Fitting a nanobody to a LytTR-type domain

How does a binder grip a surface that water already suits well? This site, on an HTH LytTR-type domain-containing protein from Spirosomataceae, consists largely of loops, with acidic side chains, amides and lysines scattered among a few greasy residues. Every polar group that a binder buries must give up water and needs a suitable partner in return.

The target sequence is: MKTDIENHVHLGSRIHVAPHTILVLKADQNYTEIILTDGSKILSSTTMGKIEKRLEDYNFFRPNRSTIINLDYFQRLQKAVSSSVIEMKKIGKEMVCPITVSRRRLPLFLAQIES

The starting binder, a nanobody of 123 residues, is: DVQLVESGGGLVQPGGSLRLSCAASGFTSSIVRMSWFRQAPGKEREFIGAINWIGGNTYYADSEKGRFTISRDNSKNTLYLQMNSLRPEDTAVYYCAARAYDRRRGPPSKVYWGQGTLVTVSS

Here is the predicted structure of the unmutated complex.
Amino acid sequence: MKTDIENHVHLGSRIHVAPHTILVLKADQNYTEIILTDGSKILSSTTMGKIEKRLEDYNFFRPNRSTIINLDYFQRLQKAVSSSVIEMKKIGKEMVCPITVSRRRLPLFLAQIES
Amino acid sequence: DVQLVESGGGLVQPGGSLRLSCAASGFTSSIVRMSWFRQAPGKEREFIGAINWIGGNTYYADSEKGRFTISRDNSKNTLYLQMNSLRPEDTAVYYCAARAYDRRRGPPSKVYWGQGTLVTVSS
């Protein structure tokens, strides 16, 4: 019997990853770049939309068309007049940029982090 | 199962302070977020703020005016709410909540609630 931290999600061909090890997913043309909590990166040919569905039961959120984040590592929301920016827990100096939350998605984001 | 017990509520005069505690027990290793809510008589439950348990960052409802501070003691799996400059409008039952995964089933995560602790702000 696997524990919940050992459950793996299929993210493409031979890519099986425990959800808690995923930090951020980013669209990269026809590929999805999967950034792990150890700083390593995996490139998957599976689209963001398919990956989002496979992660729907986990604590993930899609703040814009090009990004899916693991809310377990959400650090801070910086609200601004024109847009809002999500900061993720820092893992290595150069690996994660602040992520814009679209105006349409902001209410959904707030509802999820305030529940 | 995660179990939550709030304490520290009571009667306090306007302008006073209280510190609420929420002790988590049971399968606490699966907690990803802990939160404070309150419910005043005749009103809907209101989000106050939360701490992302893994990341450690705190955040508050937009309506929060900076009088309340959330903190934690990792060694005791305990969440705190420091309430200062209390007003009669802060009278409510204060609830602790935790979002956590079920150990056997995993996702989806569930929200577990404490029983609440009553805070009354009155002369």

All structures and outcomes here are model predictions, so experiments might tell a different story. Numbering runs sequentially along each chain and follows no antibody scheme. Each candidate makes one edit to the running best, which at first is the starting nanobody.

What happens with N to Y at position 52? This CDR2 asparagine hydrogen-bonds to the backbone of the target's L71, D72 and F74, and rests against D72. The candidate is predicted to bind far worse, and it has no reliable placement on the target. A compact amide probably fits against this stretch of backbone in a way that a large ring cannot.

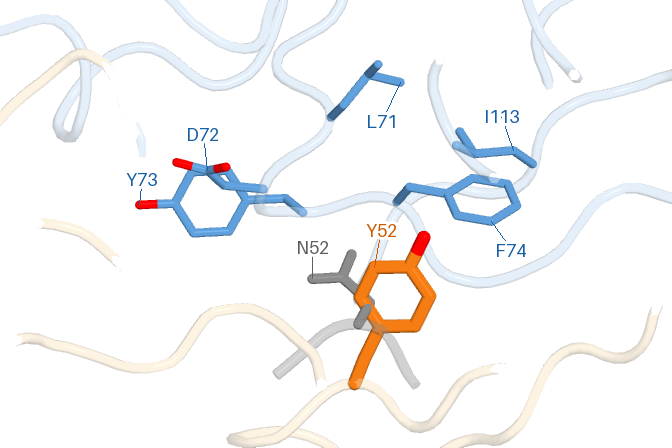
N to Y at position 52, with the old side chain in gray, the new one in orange, and target residues L71, D72, Y73, F74 and I113 in blue. The close-ups each come from a single predicted structure, whose polar contacts are dashed; the text follows the consensus of the predictions, so the two can differ.

How does R to L at position 33 fare? In CDR1, this arginine donates hydrogen bonds to the backbone of Q112 and S115 at the end of the target chain. The candidate underperforms in silico, with its bound position left uncertain. Leucine's side chain cannot donate a hydrogen bond and has less reach, which may account for the loss.

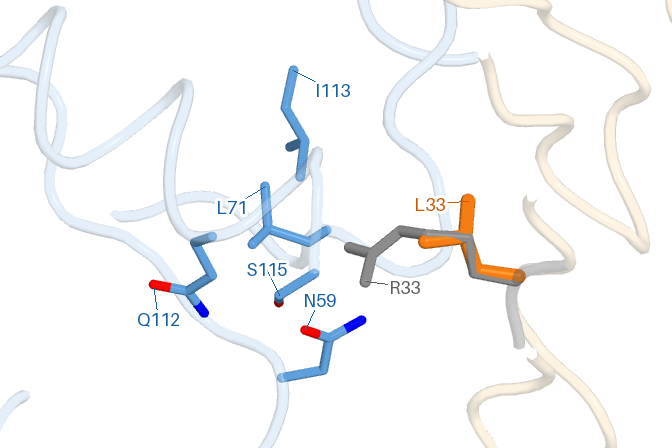
R to L at position 33, beside target residues Q112, I113 and S115.

What does N to R at position 57 do? The asparagine, in CDR2, lies against the target's Q75. The edit is predicted to be very harmful. No trustworthy complex emerges, so the cause is a guess, but a long cation may be awkward to accommodate near the target's K89.

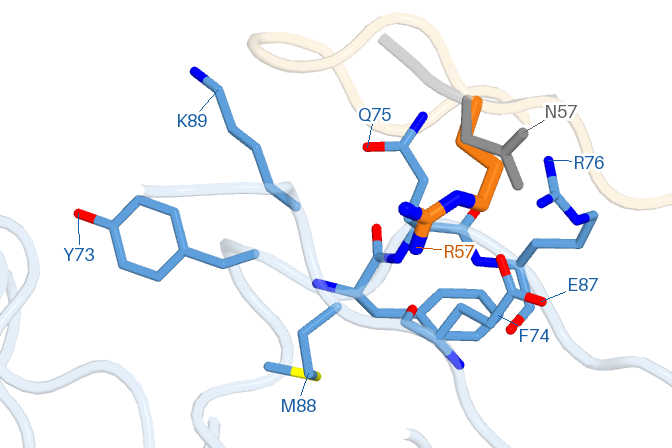
N to R at position 57, with target residues including F74, Q75, R76 and K89.

And Y to V at position 59? This CDR2 tyrosine presses against the target's F74 and I113 and hydrogen-bonds to the I113 backbone. With valine, the nanobody is predicted to bind far worse and settles into no convincing pose. Valine is hydrophobic, but it is probably too short to bridge those residues, and it has no hydroxyl.

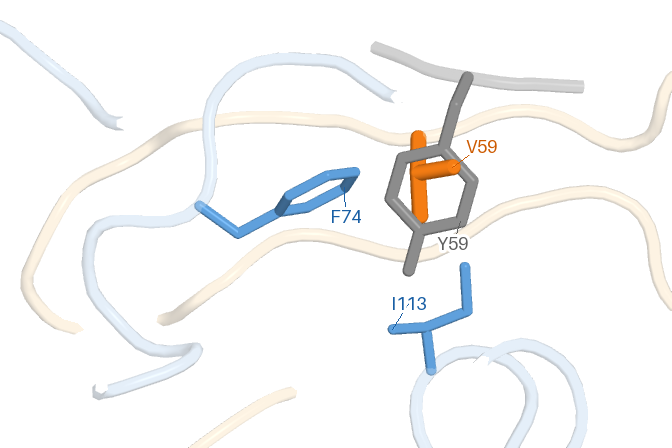
Y to V at position 59, next to target residues F74 and I113.

What about Y to I at position 59? The edit replaces the same tyrosine, which spans the target's F74 and I113. This candidate underperforms badly in silico, again without a dependable pose. An extra carbon makes no evident difference, suggesting that greasiness alone cannot stand in for tyrosine's shape and polar tip.

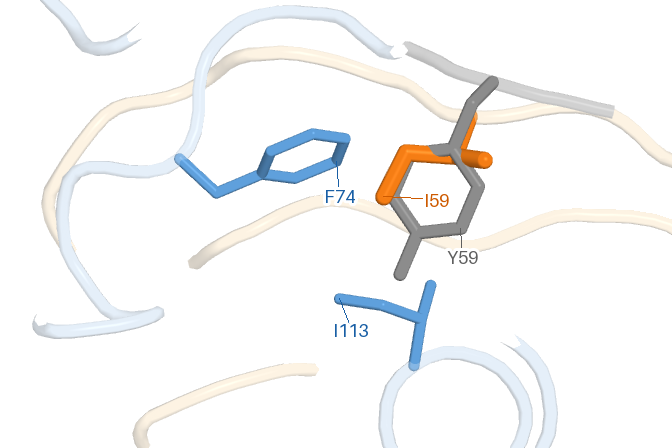
Y to I at position 59, next to target residues F74 and I113.

What follows from P to L at position 107? The proline sits in CDR3, against the target's D57 and Y58. The candidate is predicted to bind better and becomes the running best. Leucine keeps the contact with target D57 as the pose shifts. The nanobody's V32 now meets target N59, its I54 meets target I5, and its N57 hydrogen-bonds to target Q75, while its N52 loses the bond to target L71. Proline restricts the backbone, so removing it may let the nanobody seat itself more comfortably.

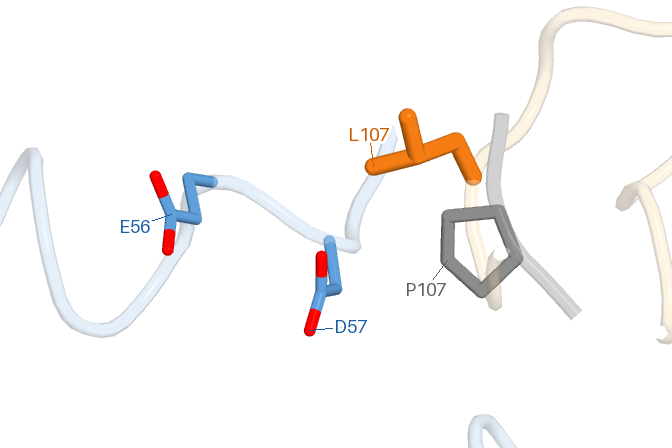
P to L at position 107, near target residues E56 and D57.

With L107 carried forward, how does G to Y at position 55 compare? This CDR2 glycine uses its backbone to hydrogen-bond to the target's K89. The edit is predicted to be very harmful, and the binding geometry is unresolved. A bulky aromatic ring may need more room than this part of the loop can offer.

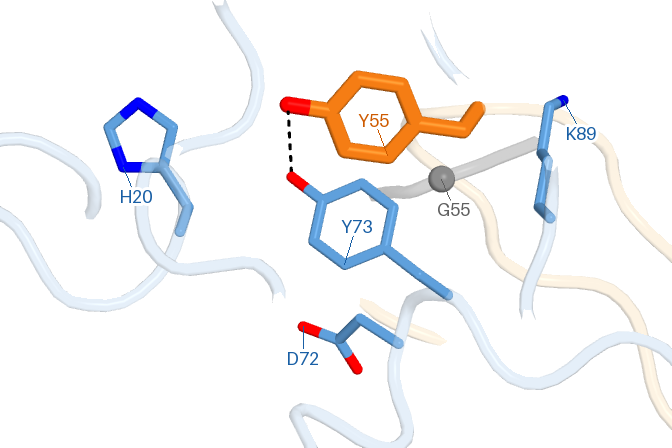
G to Y at position 55, among target residues H20, D72, Y73 and K89.

Where does G to V at position 55 land? It replaces the same glycine, whose backbone bonds to target K89. The edit is predicted to be harmless but brings no clear gain, so glycine stays. Valine nestles against the target's Y73, Q75 and K89 in a shifted pose. The nanobody's N52 and N57 gain bonds to the target backbone, while its R33 loses contact with target Q112 and I113. Gains on one side of the interface seem to offset losses on the other.

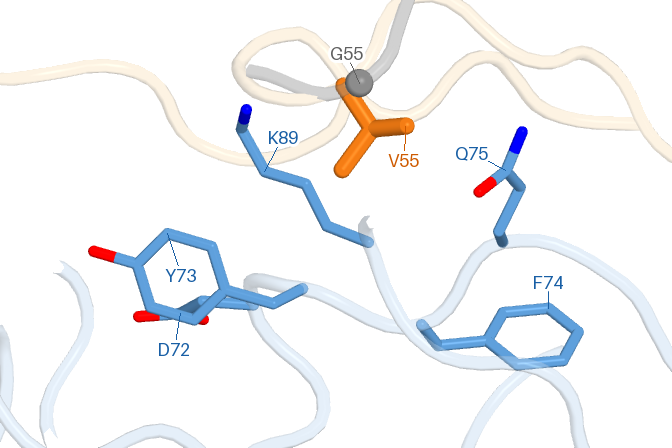
G to V at position 55, with target residues including Y73, Q75 and K89.

What is the effect of G to R at position 106? This CDR3 glycine only grazes the target's T3 and D57. The candidate is predicted to bind worse. Despite its opposite charge, arginine merely brushes target D57. The nanobody's V111 gains a contact with target S115, but its R33 loses a hydrogen bond there, and its D62 loses a salt bridge to target K79. Those distant losses may be what costs it.

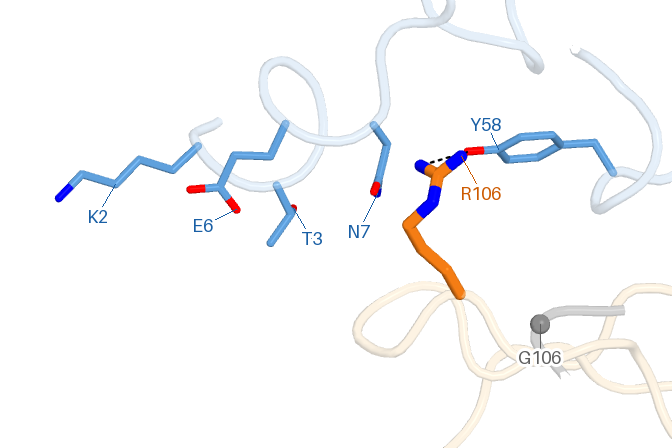
G to R at position 106, near target residues K2, T3, E6, N7 and Y58.

How does G to E at position 55 turn out? Here the glycine's link to the target is still its backbone bond to K89. The candidate underperforms by a wide margin in silico and cannot be placed with confidence. Glutamate could in principle pair with that lysine, but the target's D72 is also close, so both its charge and its length may be unwelcome.

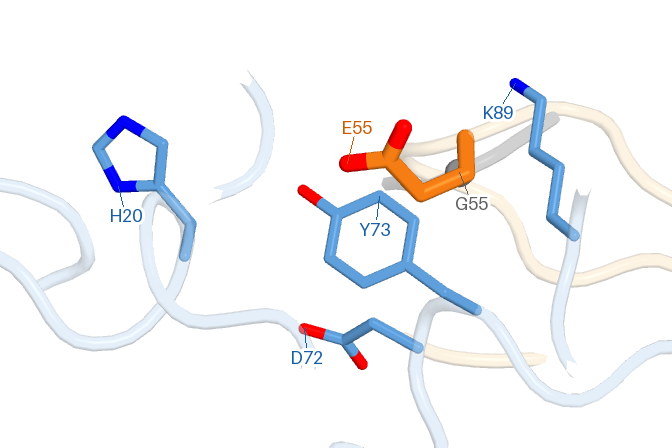
G to E at position 55, among target residues H20, D72, Y73 and K89.

What comes of R to G at position 105? This CDR3 arginine makes only glancing contact with the target's D57. The edit is predicted to be helpful, and it joins L107 in the running best. Glycine touches target D57 just as lightly, so the contacts do not explain the gain. The loop may benefit from more freedom, or from shedding a long charged side chain with no firm partner.

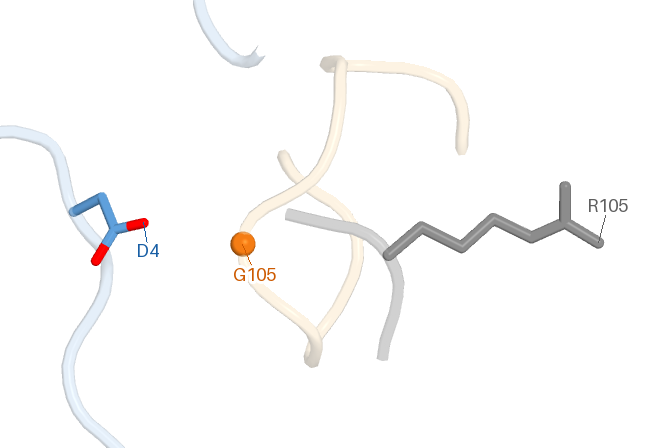
R to G at position 105, shown with target residue D4.

What about N to G at position 52? In the running best, the asparagine leans on the target's D72 and hydrogen-bonds to the backbone of target F74. The candidate is predicted to bind far worse, with no credible bound arrangement. Since both a large ring and the absence of a side chain do poorly here, the amide's particular size and bonding pattern probably matter.

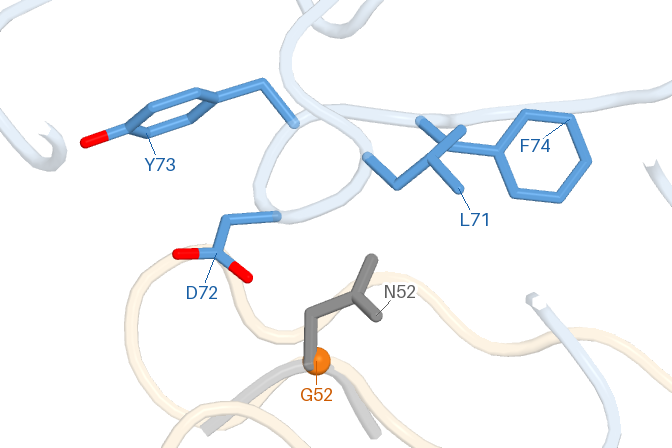
N to G at position 52, beside target residues L71, D72, Y73 and F74.

How does the nanobody respond to R to Y at position 99? This CDR3 arginine hydrogen-bonds to the target's S115. The edit is predicted to be very harmful. Tyrosine lies against target N59 instead, and the pose moves, parting the nanobody's S30 and I54 from target I5 and its N52 from target D72. Because S115 ends the modelled target chain, where a carboxylate would sit, a positively charged donor plausibly suits it better than a neutral ring.

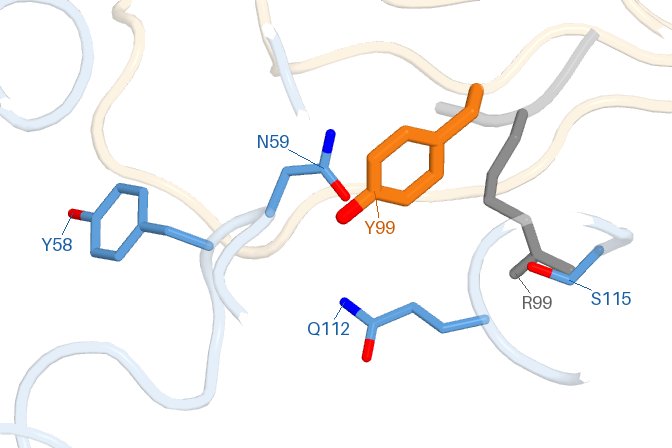
R to Y at position 99, with target residues Y58, N59, Q112 and S115.

What does L to G at position 107 do? The leucine rests on the target's D57. The candidate is predicted to bind about as well as the running best, which keeps its leucine. Glycine only skims the target's N7 and Y58, and a shift in pose trades contacts elsewhere. The nanobody's V32, for example, moves from target N59 to D72, and its R33 swaps a backbone bond at target Q112 for one at L71. This suggests that the earlier gain here owes more to losing proline than to leucine's own packing.

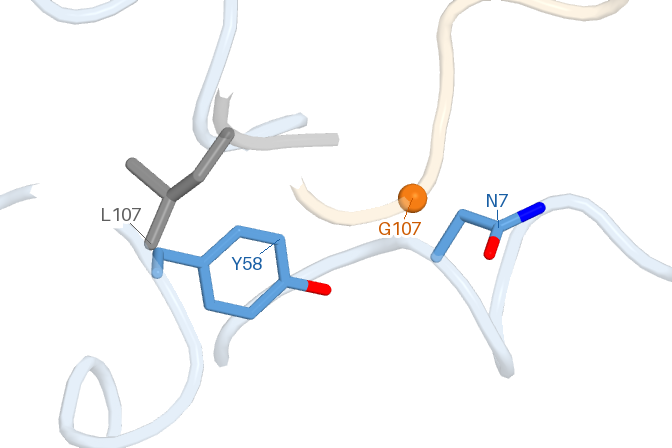
L to G at position 107, near target residues N7 and Y58.

And I to H at position 54? This CDR2 isoleucine tucks against the target's I5, H20 and D72. The candidate underperforms in silico. Histidine makes only faint contact with target K89. The nanobody's N57 and T58 also lose their hydrogen bonds to target Q75, and its P108 leaves target N59. A branched hydrocarbon probably fits this patch better than a flat polar ring, and may steady the neighboring loop residues.

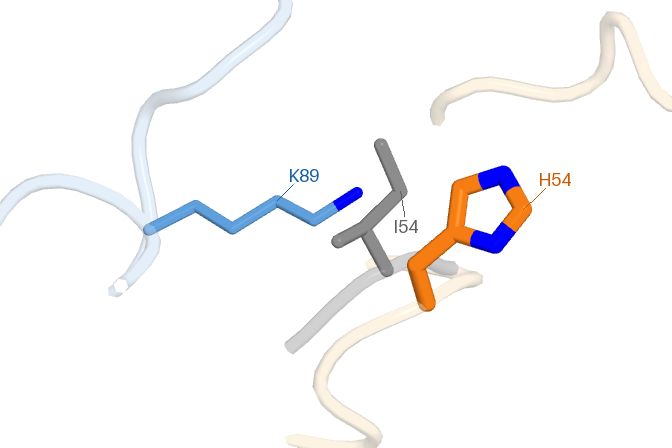
I to H at position 54, shown with target residue K89.

How does R to N at position 33 compare? The arginine now lies along the target's I113 as well as bonding to the backbone of target Q112 and S115. With asparagine, the nanobody is predicted to bind far worse, and its placement is unreliable. Asparagine can donate hydrogen bonds, but like leucine it is shorter and neutral, which points to reach and charge as the likely requirements.

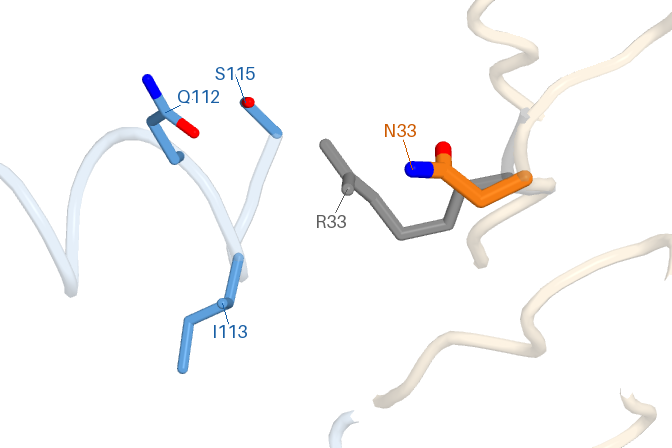
R to N at position 33, beside target residues Q112, I113 and S115.

What happens with Y to H at position 59? The tyrosine still covers the target's F74 and I113 and bonds to the I113 backbone. The candidate underperforms heavily in silico. Histidine keeps those same contacts, although the nanobody's S30 and I54 lose touch with target I5. The local contacts do not explain so large a drop. A smaller, more polar ring may pack less well, or may reach its partners only at a cost elsewhere.

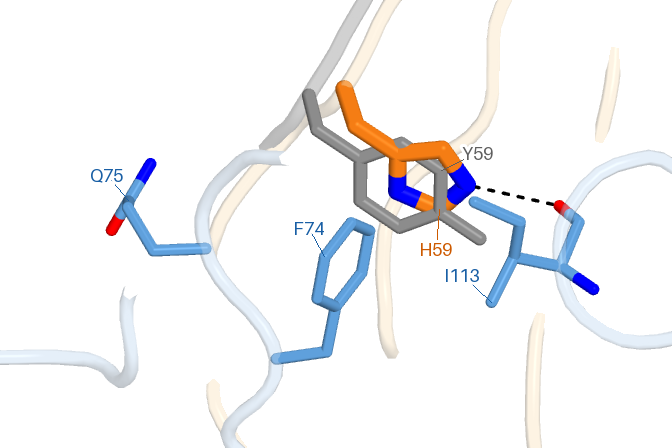
Y to H at position 59, next to target residues F74, Q75 and I113.

What is the effect of S to R at position 35? This small CDR1 residue sits just within reach of the target's S115. The edit is predicted to be very harmful. Arginine does form hydrogen bonds to the backbone of target I113 and S115, but with the nanobody in a different pose. Its bulk probably disrupts the original seating, and the new bonds appear not to repay that loss.

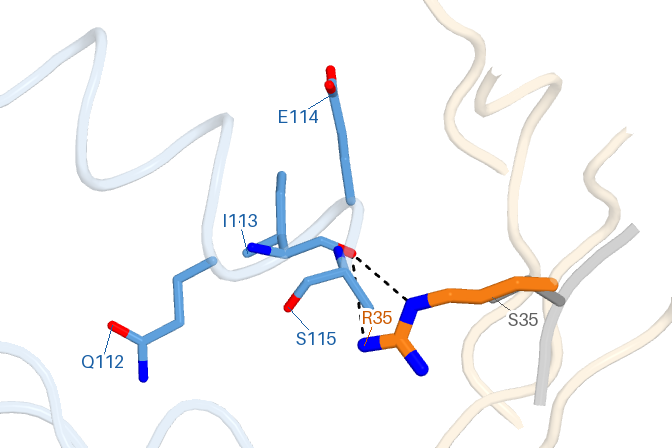
S to R at position 35, with target residues Q112, I113, E114 and S115.

The best design in the series carries P to L at position 107 and R to G at position 105, and it is predicted to bind far better than the start. Its sequence is: DVQLVESGGGLVQPGGSLRLSCAASGFTSSIVRMSWFRQAPGKEREFIGAINWIGGNTYYADSEKGRFTISRDNSKNTLYLQMNSLRPEDTAVYYCAARAYDRRGGLPSKVYWGQGTLVTVSS

Its interface is modelled with confidence. CDR2 runs along the target from D72 to Q75, CDR3 covers target D57 to N59, and residues from the loops and framework surround the end of the target chain.

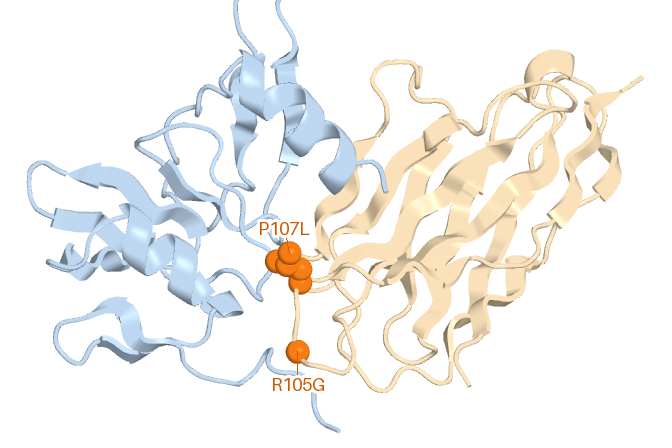
The whole final complex, with the target in pale blue, the nanobody in pale orange and the edited positions 105 and 107 as orange spheres.

Against this target, the predictions favor a binder that offers well-placed hydrogen bonds to exposed backbone, with hydrophobic packing alongside. On the nanobody, that means long, positive donors at R33 and R99 for the target's chain end, and compact amides at N52 and N57 for the stretch around target F74. It also means a branched hydrophobe at position 54 and a full tyrosine at position 59, where valine, isoleucine and histidine all fall far short. In the modelled framework, F37 and F47 support the target's S115 and E114, and D62 pairs with target K79, though no candidate tests these positions.

The predicted room for improvement lies in CDR3, which does better with glycine at position 105 and with leucine or glycine in place of proline at position 107. Position 55 favors glycine or valine over a large ring or an acid. Finally, the predictions argue against adding arginine at positions 35, 57 or 106: the side chain that suits positions 33 and 99 so well appears to help only where its length and charge fit the existing pose.